Student: What surface does this minibinder cover on its target, protease synthase and sporulation protein PAI 2?

The target sequence is: MRHTPRYLMTDVDEVKRLIRHNPWATFVSPASTGLVASHYPALLEEGEEGIVIASHFGRPDEQLHELGAHEILVIIQGPHDYVSPSLYEPGDLVPTWNHLTAHLYGIPEVLGEEENYAMLSRLTDHFEAHRPEGRSLSEDEAGTRRAAKGTVGLRMRVTRFDARAKLSQNKSPEVRETIARRFDETNALLAEEMRRLGG

The 82-residue starting binder is: SNPGGRLTPEEKDRMLNEFEAVLDQINANYRRKVAANGGRARPDDARAYAQRWNSLWDHKMDLLAGKTSLAEAEAILAEFRQ

Computed backbone of the complex, before any changes:
């Protein structure tokens, strides 16, 4: 990523917020076969000092990534879109992309089978809590334990990160609002992030 | 005849255990190939491993869901034990 100071996100709480709102992540490992990438949820563990994430890989990706043996990159991609210069003041013609992005680095801890099942059960309960017909793994523990053998849980303390929010901070408040209004129907999450920054 | 032939709970559990044992063997075979190559995976070995593991896993999930007859389960095991 470009290292322009204006757009750096150095506040840990802002990075945590980005993770919470954008759980579908990309995991990249420097395996002995070369770079290997997979897409899984990355879920923030709350109450931790610093940033700790958990996930569950589908087997056999844990073997292909050589999970636990390397520092990995986890990419968190927030809202993003093209910004047309037609939304700017006259004479300002440089198109760009607005985005929020974090690169998270660490060495994953591979979880044992029992700890993995307990975490999977808690995550299921968390996501099901809002649903009128929400389900629980405990409704068929024997069957869900057999299905869980297709996964490997991981936990990773983030030892360093590089995160950015490029949200037209270099534009006037009026231009920023014009851009945010253009996104209201087509990319509402991006519009929200732009207004939150400006507010 | 009964197109799927329902497994008894005992037959289903036994077949699931056998599928899981073969999945474990597929993992062990791959780890041996990596060890034999100085701890480095070959891309072709990794692809073949992933394809074989995923194929048997999908069959296991069908079995778990009650979609597999005893004869089908035994045929799948015979294929993957080769």
């Amino acid at each position: 990523m470009r290292h322009t100071p204006r757009y750096l996100m150095t506040d840990v709480d802002e990075v945590k917020r980005l993770i919470r709102h954008n759980p579908w992540a990309t995991f990249v490992s420097p395996a002995s076969t070369g770079l290997v990438a997979s897409h899984y949820p990355a879920l923030l563990e709350e109450g931790e000092e610093g940033i700790v994430i958990a996930s569950h890989f589908g087997r056999p990706d844990e073997q292909l990534h050589e999970l636990g043996a390397h520092e990995i990159l986890v990419i968190i991609q927030g809202p993003h879109d093209y910004v047309s210069p037609s939304l700017y003041e006259p004479g300002d013609l440089v198109p760009t992309w607005n985005h929020l992005t974090a690169h998270l680095y660490g060495i994953p801890e591979v979880l044992g089978e029992e700890e993995n099942y307990a975490m999977l059960s808690r995550l299921t309960d968390h996501f099901e809590a809002h649903r009128p017909e929400g389900r629980s793994l405990s409704e068929d523990e024997a069957g869900t334990r057999r299905a869980a053998k297709g996964t490997v849980g991981l936990r990773m303390r983030v030892t360093r990160f590089d995160a950015r929010a490029k949200l037209s901070q270099n534009k006037s408040p009026e231009v920023r609002e014009t851009i945010a209004r253009r996104f209201d129907e087509t990319n509402a999450l991006l519009a929200e992030e732009m207004r939150r920054l400006g507010g | 005849s009964n197109p799927g032939g329902r497994l008894t709970p005992e037959e289903k559990d036994r077949m699931l255990n056998e599928f899981e044992a073969v999945l474990d063997q597929i993992n062990a075979n791959y780890r041996r190939k990596v060890a034999a190559n100085g701890g480095r995976a070959r891309p072709d070995d990794a692809r073949a491993y992933a394809q074989r593991w995923n194929s048997l896993w999908d069959h296991k999930m069908d079995l778990l869901a009650g979609k597999t007859s005893l004869a089908e389960a035994e045929a799948i095991l015979a294929e993957f034990r080769q």

Tutor: It spans the target's loop at S32 and T33, a loop and helix bearing R59, P60, Q63 and L64, and a helical patch at R146, A147, K149 and G150. The binder meets these with helices 1 and 2 and the loop between them. The structures here are computed rather than measured, so every effect on binding is a prediction.

Student: What does E74Q, in binder helix 3, do in the first round?

Tutor: Predicted affinity is essentially unchanged. Neither glutamate nor its neutral counterpart keeps any steady contact with the target. The starting design remains the current lead.

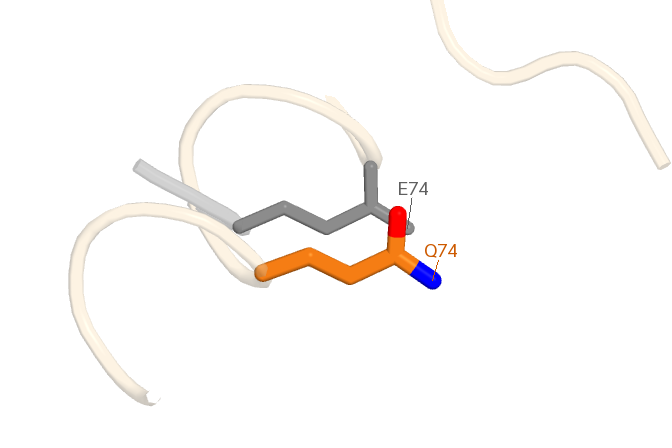
Binder E74Q, with no target residue near enough to draw; close-ups show old side chains in gray, new ones in orange and target residues in blue. These views use one predicted model apiece and draw its polar contacts as dashes; a bond that most other predictions lack is treated as absent in the text.

Student: How about L16W in helix 1 with A41M in the loop?

Tutor: That is a large predicted loss. Binder W16 still lies against target R146, and binder M41 keeps the backbone hydrogen bond to target S32 while resting against S32 and T33. But binder D13, N17 and E20 lose their polar links to R146. New contacts, from E20 to target R59 and from binder N27 and R31 to target Q63, apparently cannot compensate.

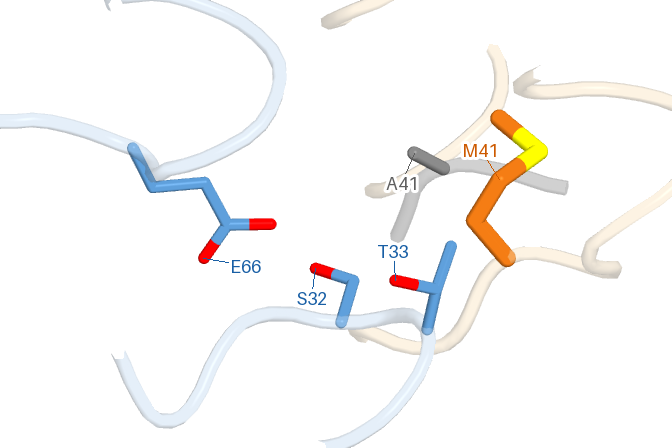
Binder A41M with target S32, T33 and E66.

Student: And L16I with P43Y, in helix 2?

Tutor: Predicted affinity falls sharply. Binder I16 still meets target R146, but binder K60 stops packing there, and Y43 only grazes target T33, where proline sat snugly. Either substitution could be responsible.

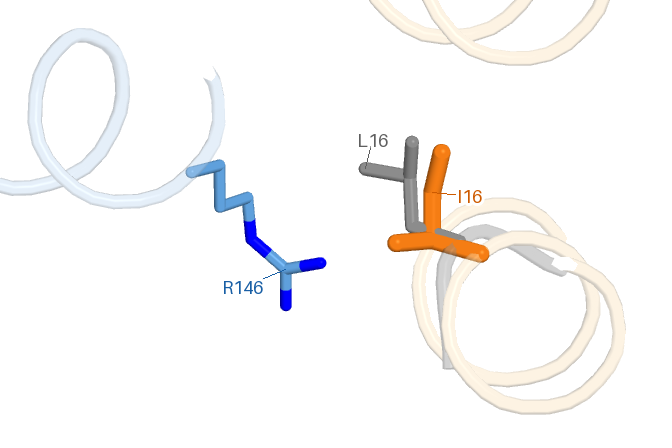
Binder L16I with target R146.

Student: What happens with Y30F and Y49F, in helices 1 and 2?

Tutor: The pair is predicted to be harmless, and the current lead stays. Binder position 30 remains marginal, brushing target Q63, while binder F49 covers target P60, Q63 and L64 as tyrosine did. Both hydroxyls seem dispensable in this design.

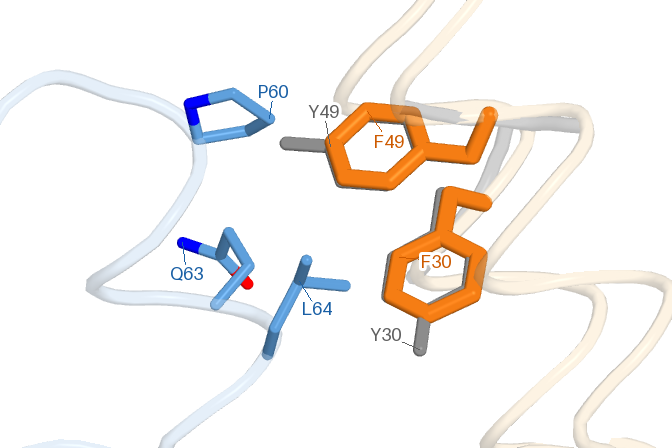
Binder Y49F and Y30F with target P60, Q63 and L64.

Student: What about A50S and W53E, both in helix 2?

Tutor: Predicted affinity decreases greatly, and the binder can no longer be placed reliably. In the current lead, A50 lightly contacts target P60 and L64, while W53 lies across target R59 and P60. Trading that broad ring for a carboxylate probably removes important packing, though the serine may contribute.

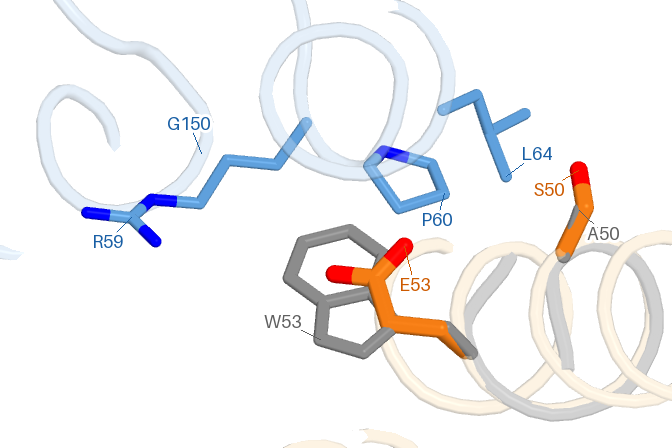
Binder W53E and A50S, laid onto the earlier design's pose, with target R59, P60, L64 and G150.

Student: How does the binder fare with Y49E and L64V, in the same helix?

Tutor: It suffers a large predicted loss, with no trustworthy bound arrangement. Binder Y49 had covered target P60, Q63 and L64, a largely nonpolar patch that probably suits glutamate poorly. The binder's own L64 had leaned on target R146, so shortening it may also matter.

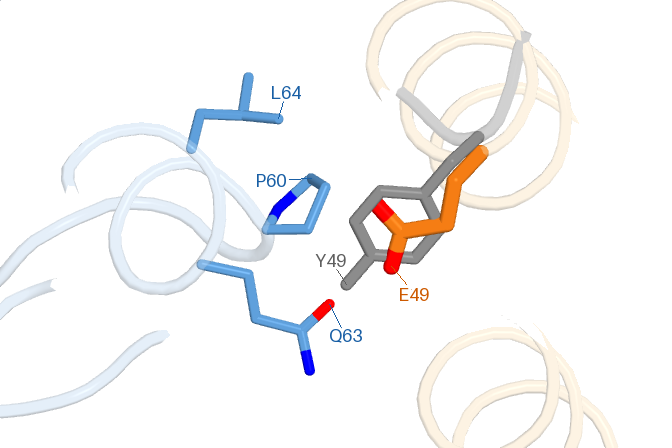
Binder Y49E with target P60, Q63 and L64.

Student: What does E20D do in helix 1?

Tutor: Predicted affinity falls. Binder D20 keeps the salt bridge to target R146 but loses glutamate's contact with target K149, and binder K60 no longer rests against R146. With the charge preserved, the result suggests that reach matters.

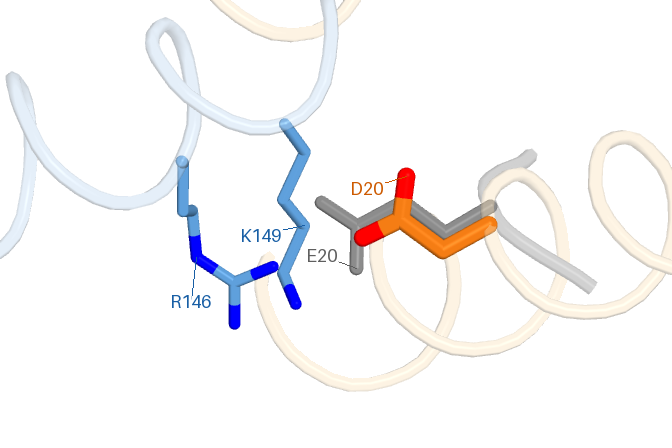
Binder E20D with target R146 and K149.

Student: And R42Q, in the loop, with Y49W?

Tutor: They are predicted to be very harmful, leaving the binder's placement uncertain. Binder R42 only skimmed target T33, so suspicion falls more on tryptophan being too bulky against target P60, Q63 and L64. This round cannot separate the two.

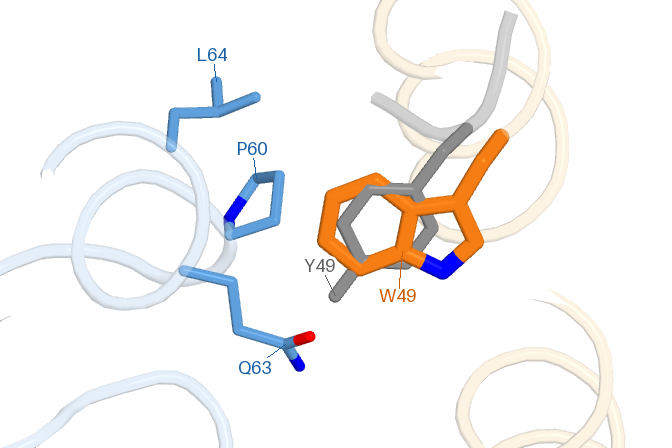
Binder Y49W with target P60, Q63 and L64.

Student: What comes of A46W in helix 2?

Tutor: Predicted affinity falls steeply. Binder A46 sits just within reach of target T33 and L64, and with tryptophan no dependable complex emerges. A large ring probably does not fit, since light contact need not mean spare room.

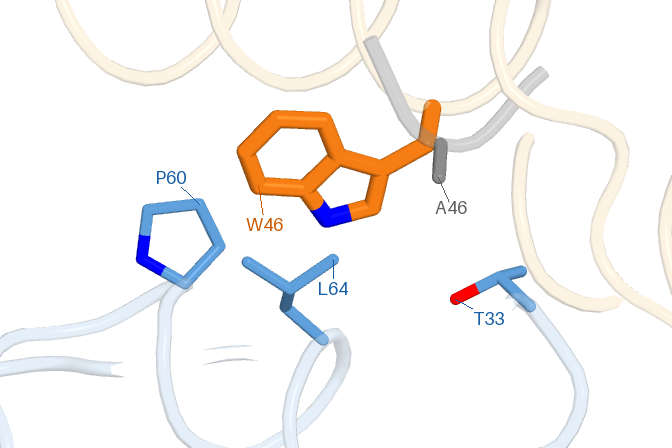
Binder A46W with target T33, P60 and L64.

Student: How about P43R and D58A, also in helix 2?

Tutor: They bring a predicted gain, and both enter the current lead. Binder R43 donates a hydrogen bond to the backbone of target T33, which proline could only lean on. Binder position 58 has no steady target contact before or after. The new bond is a plausible explanation, but neither substitution is tested alone.

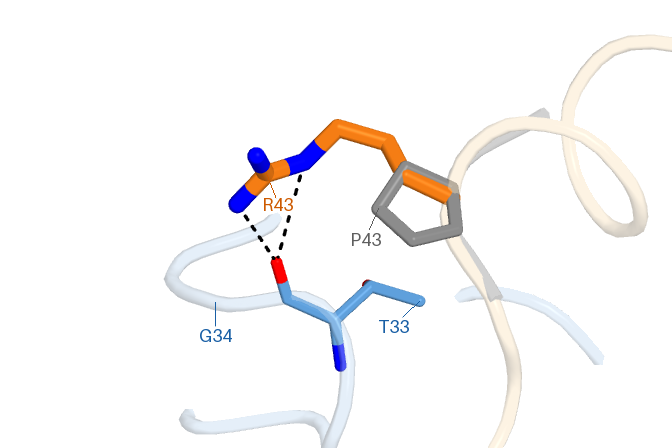
Binder P43R with target T33 and G34.

Student: What follows from A46E with K60A?

Tutor: Predicted affinity decreases. Binder E46 settles against target L64, and binder L64 reaches target A147. However, A60 gives up lysine's packing against target R146 and its hydrogen bond to that residue's backbone, while binder W53 loses target P60. Those losses seem to outweigh the additions.

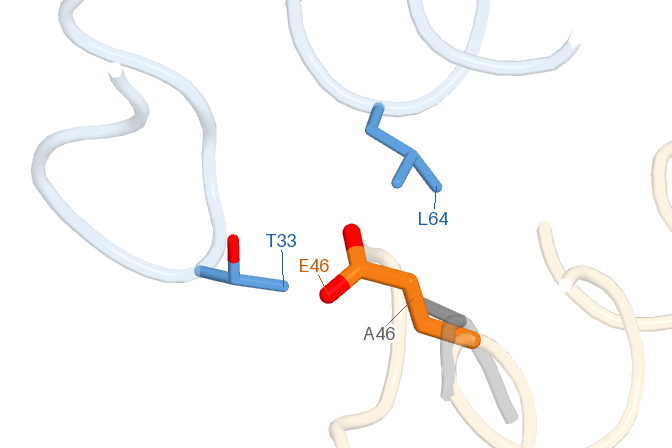
Binder A46E with target T33 and L64.

Student: And E20R with R31H, both in helix 1?

Tutor: The predicted loss is large, and the new contacts cannot be assigned with confidence. Binder E20 had faced target R146 and K149, so arginine there would probably turn attraction into repulsion. Binder R31 had only brushed target Q63, though its replacement may play a part.

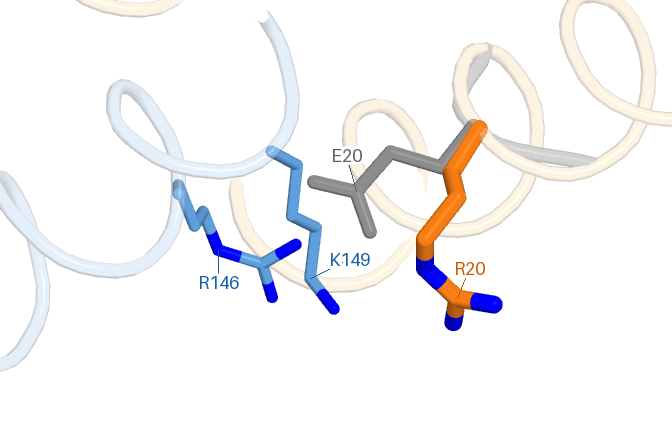
Binder E20R, laid onto the earlier design's pose, with target R146 and K149.

Student: What does N27D do, in that same helix?

Tutor: Predicted affinity rises, and D27 joins the current lead. Asparagine hardly reached target R59, whereas the similarly sized aspartate forms a salt bridge with it. Binder Y49 also gains a hydrogen bond to R59. A complementary charge appears to turn a near neighbor into a useful partner.

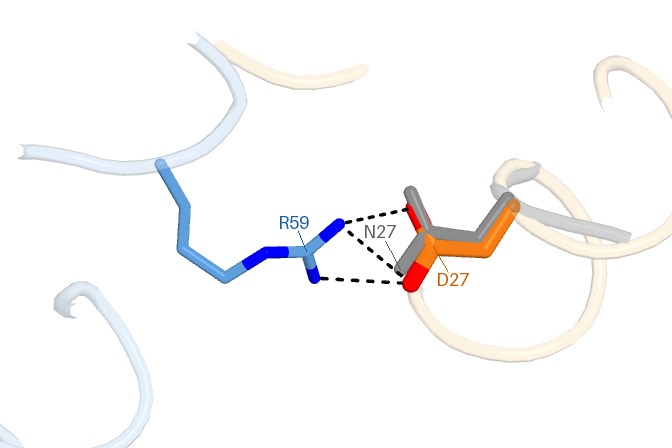
Binder N27D with target R59.

Student: How do E20Q and R42K fare?

Tutor: They are predicted to be harmful. Binder Q20 keeps contact with target K149 but cannot form the salt bridge to target R146, and binder K60 loses its packing there too. Binder K42 skims target T33 as arginine did, so the missing negative charge is the likelier cause.

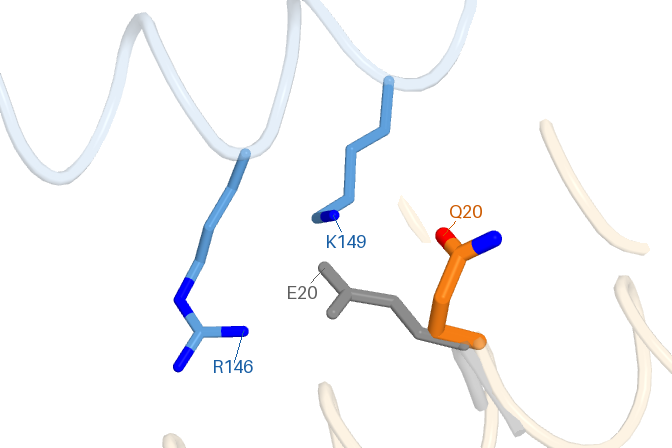
Binder E20Q with target R146 and K149.

Student: What about L16Y?

Tutor: It gives a predicted loss. Binder Y16 still lies against target R146, but binder N17 and E20 lose their hydrogen bond and salt bridge to it, and binder R43 stops resting on target T33. As in the round with L16W, an aromatic ring seems to disturb the polar network around R146.

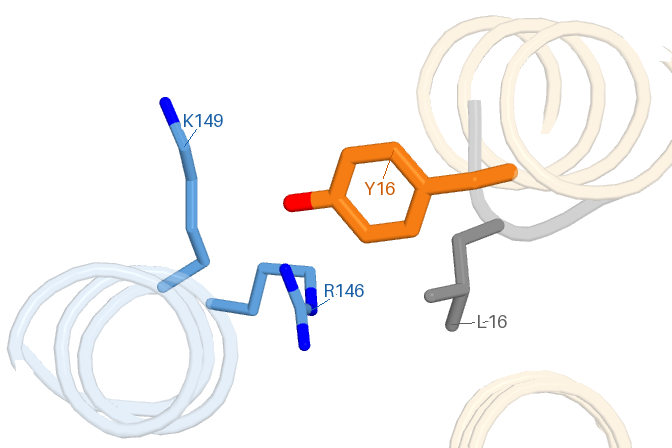
Binder L16Y with target R146 and K149.

Student: And D13E with R31Y, in helix 1?

Tutor: Predicted affinity decreases. Binder E13 retains the salt bridge to target R146, and Y31 meets target Q63 while removing a positive charge near target R59. Those contacts do not explain the decline. Elsewhere, binder R43 and K60 lose their packing against target T33 and R146, respectively, which might account for it.

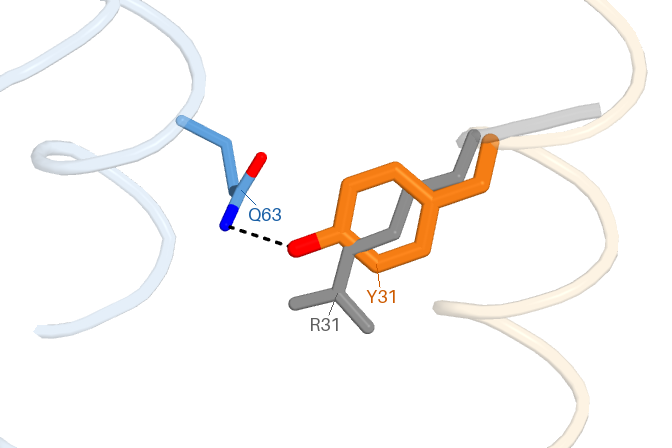
Binder R31Y with target Q63.

Student: What is the effect of L16V with the loop substitution R40E?

Tutor: Predicted affinity falls. Binder E40 rests on target S32 as arginine did, but the shorter V16 has no steady hold on target R146. Binder Y49 also loses its bond to target R59, and binder K60 and M61 their packing against target R146 and A147. Valine may be too small, although the charge reversal could contribute.

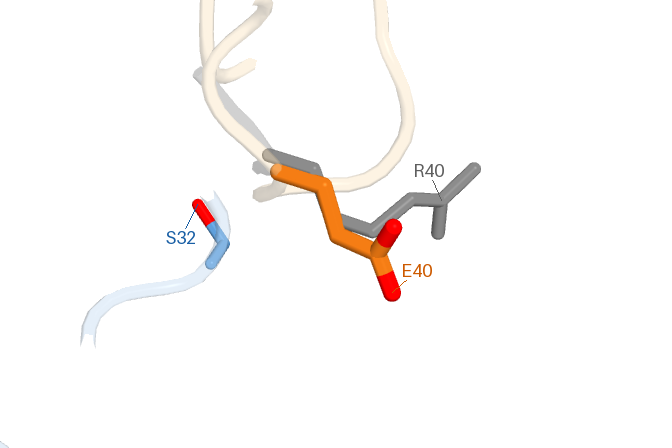
Binder R40E with target S32.

Student: How about N54S and K60Y, in helix 2?

Tutor: Predicted affinity increases, and the current lead takes both. Binder Y60 lies against target R146 without lysine's hydrogen bond to the backbone. Binder S54 just brushes target P60, where asparagine also brushed R59. Aromatic rings often pair well with arginine, which may explain the gain, but the result belongs to the pair.

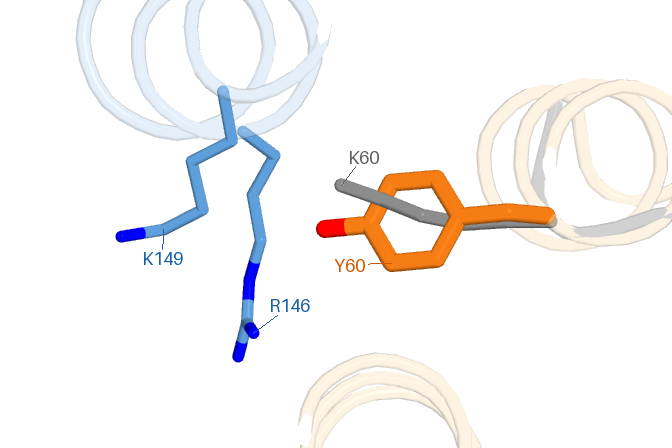
Binder K60Y with target R146 and K149.

Student: Which design is best overall?

Tutor: The one carrying N27D, P43R, N54S, D58A and K60Y. It shows a large predicted gain over the start, with a confidently modeled interface.

Its sequence is: SNPGGRLTPEEKDRMLNEFEAVLDQIDANYRRKVAANGGRARRDDARAYAQRWSSLWAHYMDLLAGKTSLAEAEAILAEFRQ

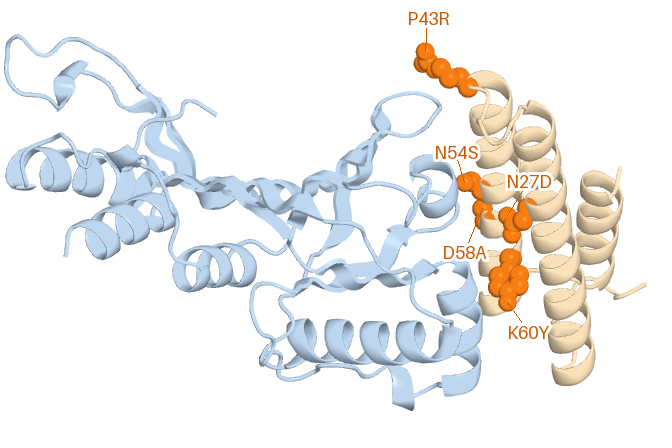
The whole final complex, with the target pale blue, the binder pale orange and side chains that differ from the start as orange spheres.

Student: So what does this target want from a binder?

Tutor: The predictions favor surrounding target R146 with both polar and nonpolar partners. Binder D13 and E20 supply salt bridges and N17 a hydrogen bond, while L16, Y60 and L64 provide packing. Binder position 20 appears to need glutamate's length as well as its charge, and position 16 does best with leucine. Alongside, binder W57 and M61 cover target A147, with W57 extending to K149 and G150.

Around target R59 and P60, they favor an acid at binder position 27, tryptophan at 53 and a tyrosine-sized ring at 49. Phenylalanine is tolerated there before D27 arrives, but could not make the later hydrogen bond to R59. At the target's S32 and T33 loop, the favored design uses binder R40, the A41 backbone and R43.

On the binder, the predictions argue against aromatic rings at 16, a shorter, neutral or positive residue at 20, bulk at 46, glutamate at 49 or 53, tryptophan at 49 and alanine at 60. Several of those warnings rest on paired substitutions, so the firmest are against L16Y, E20D and A46W, each predicted to be harmful alone.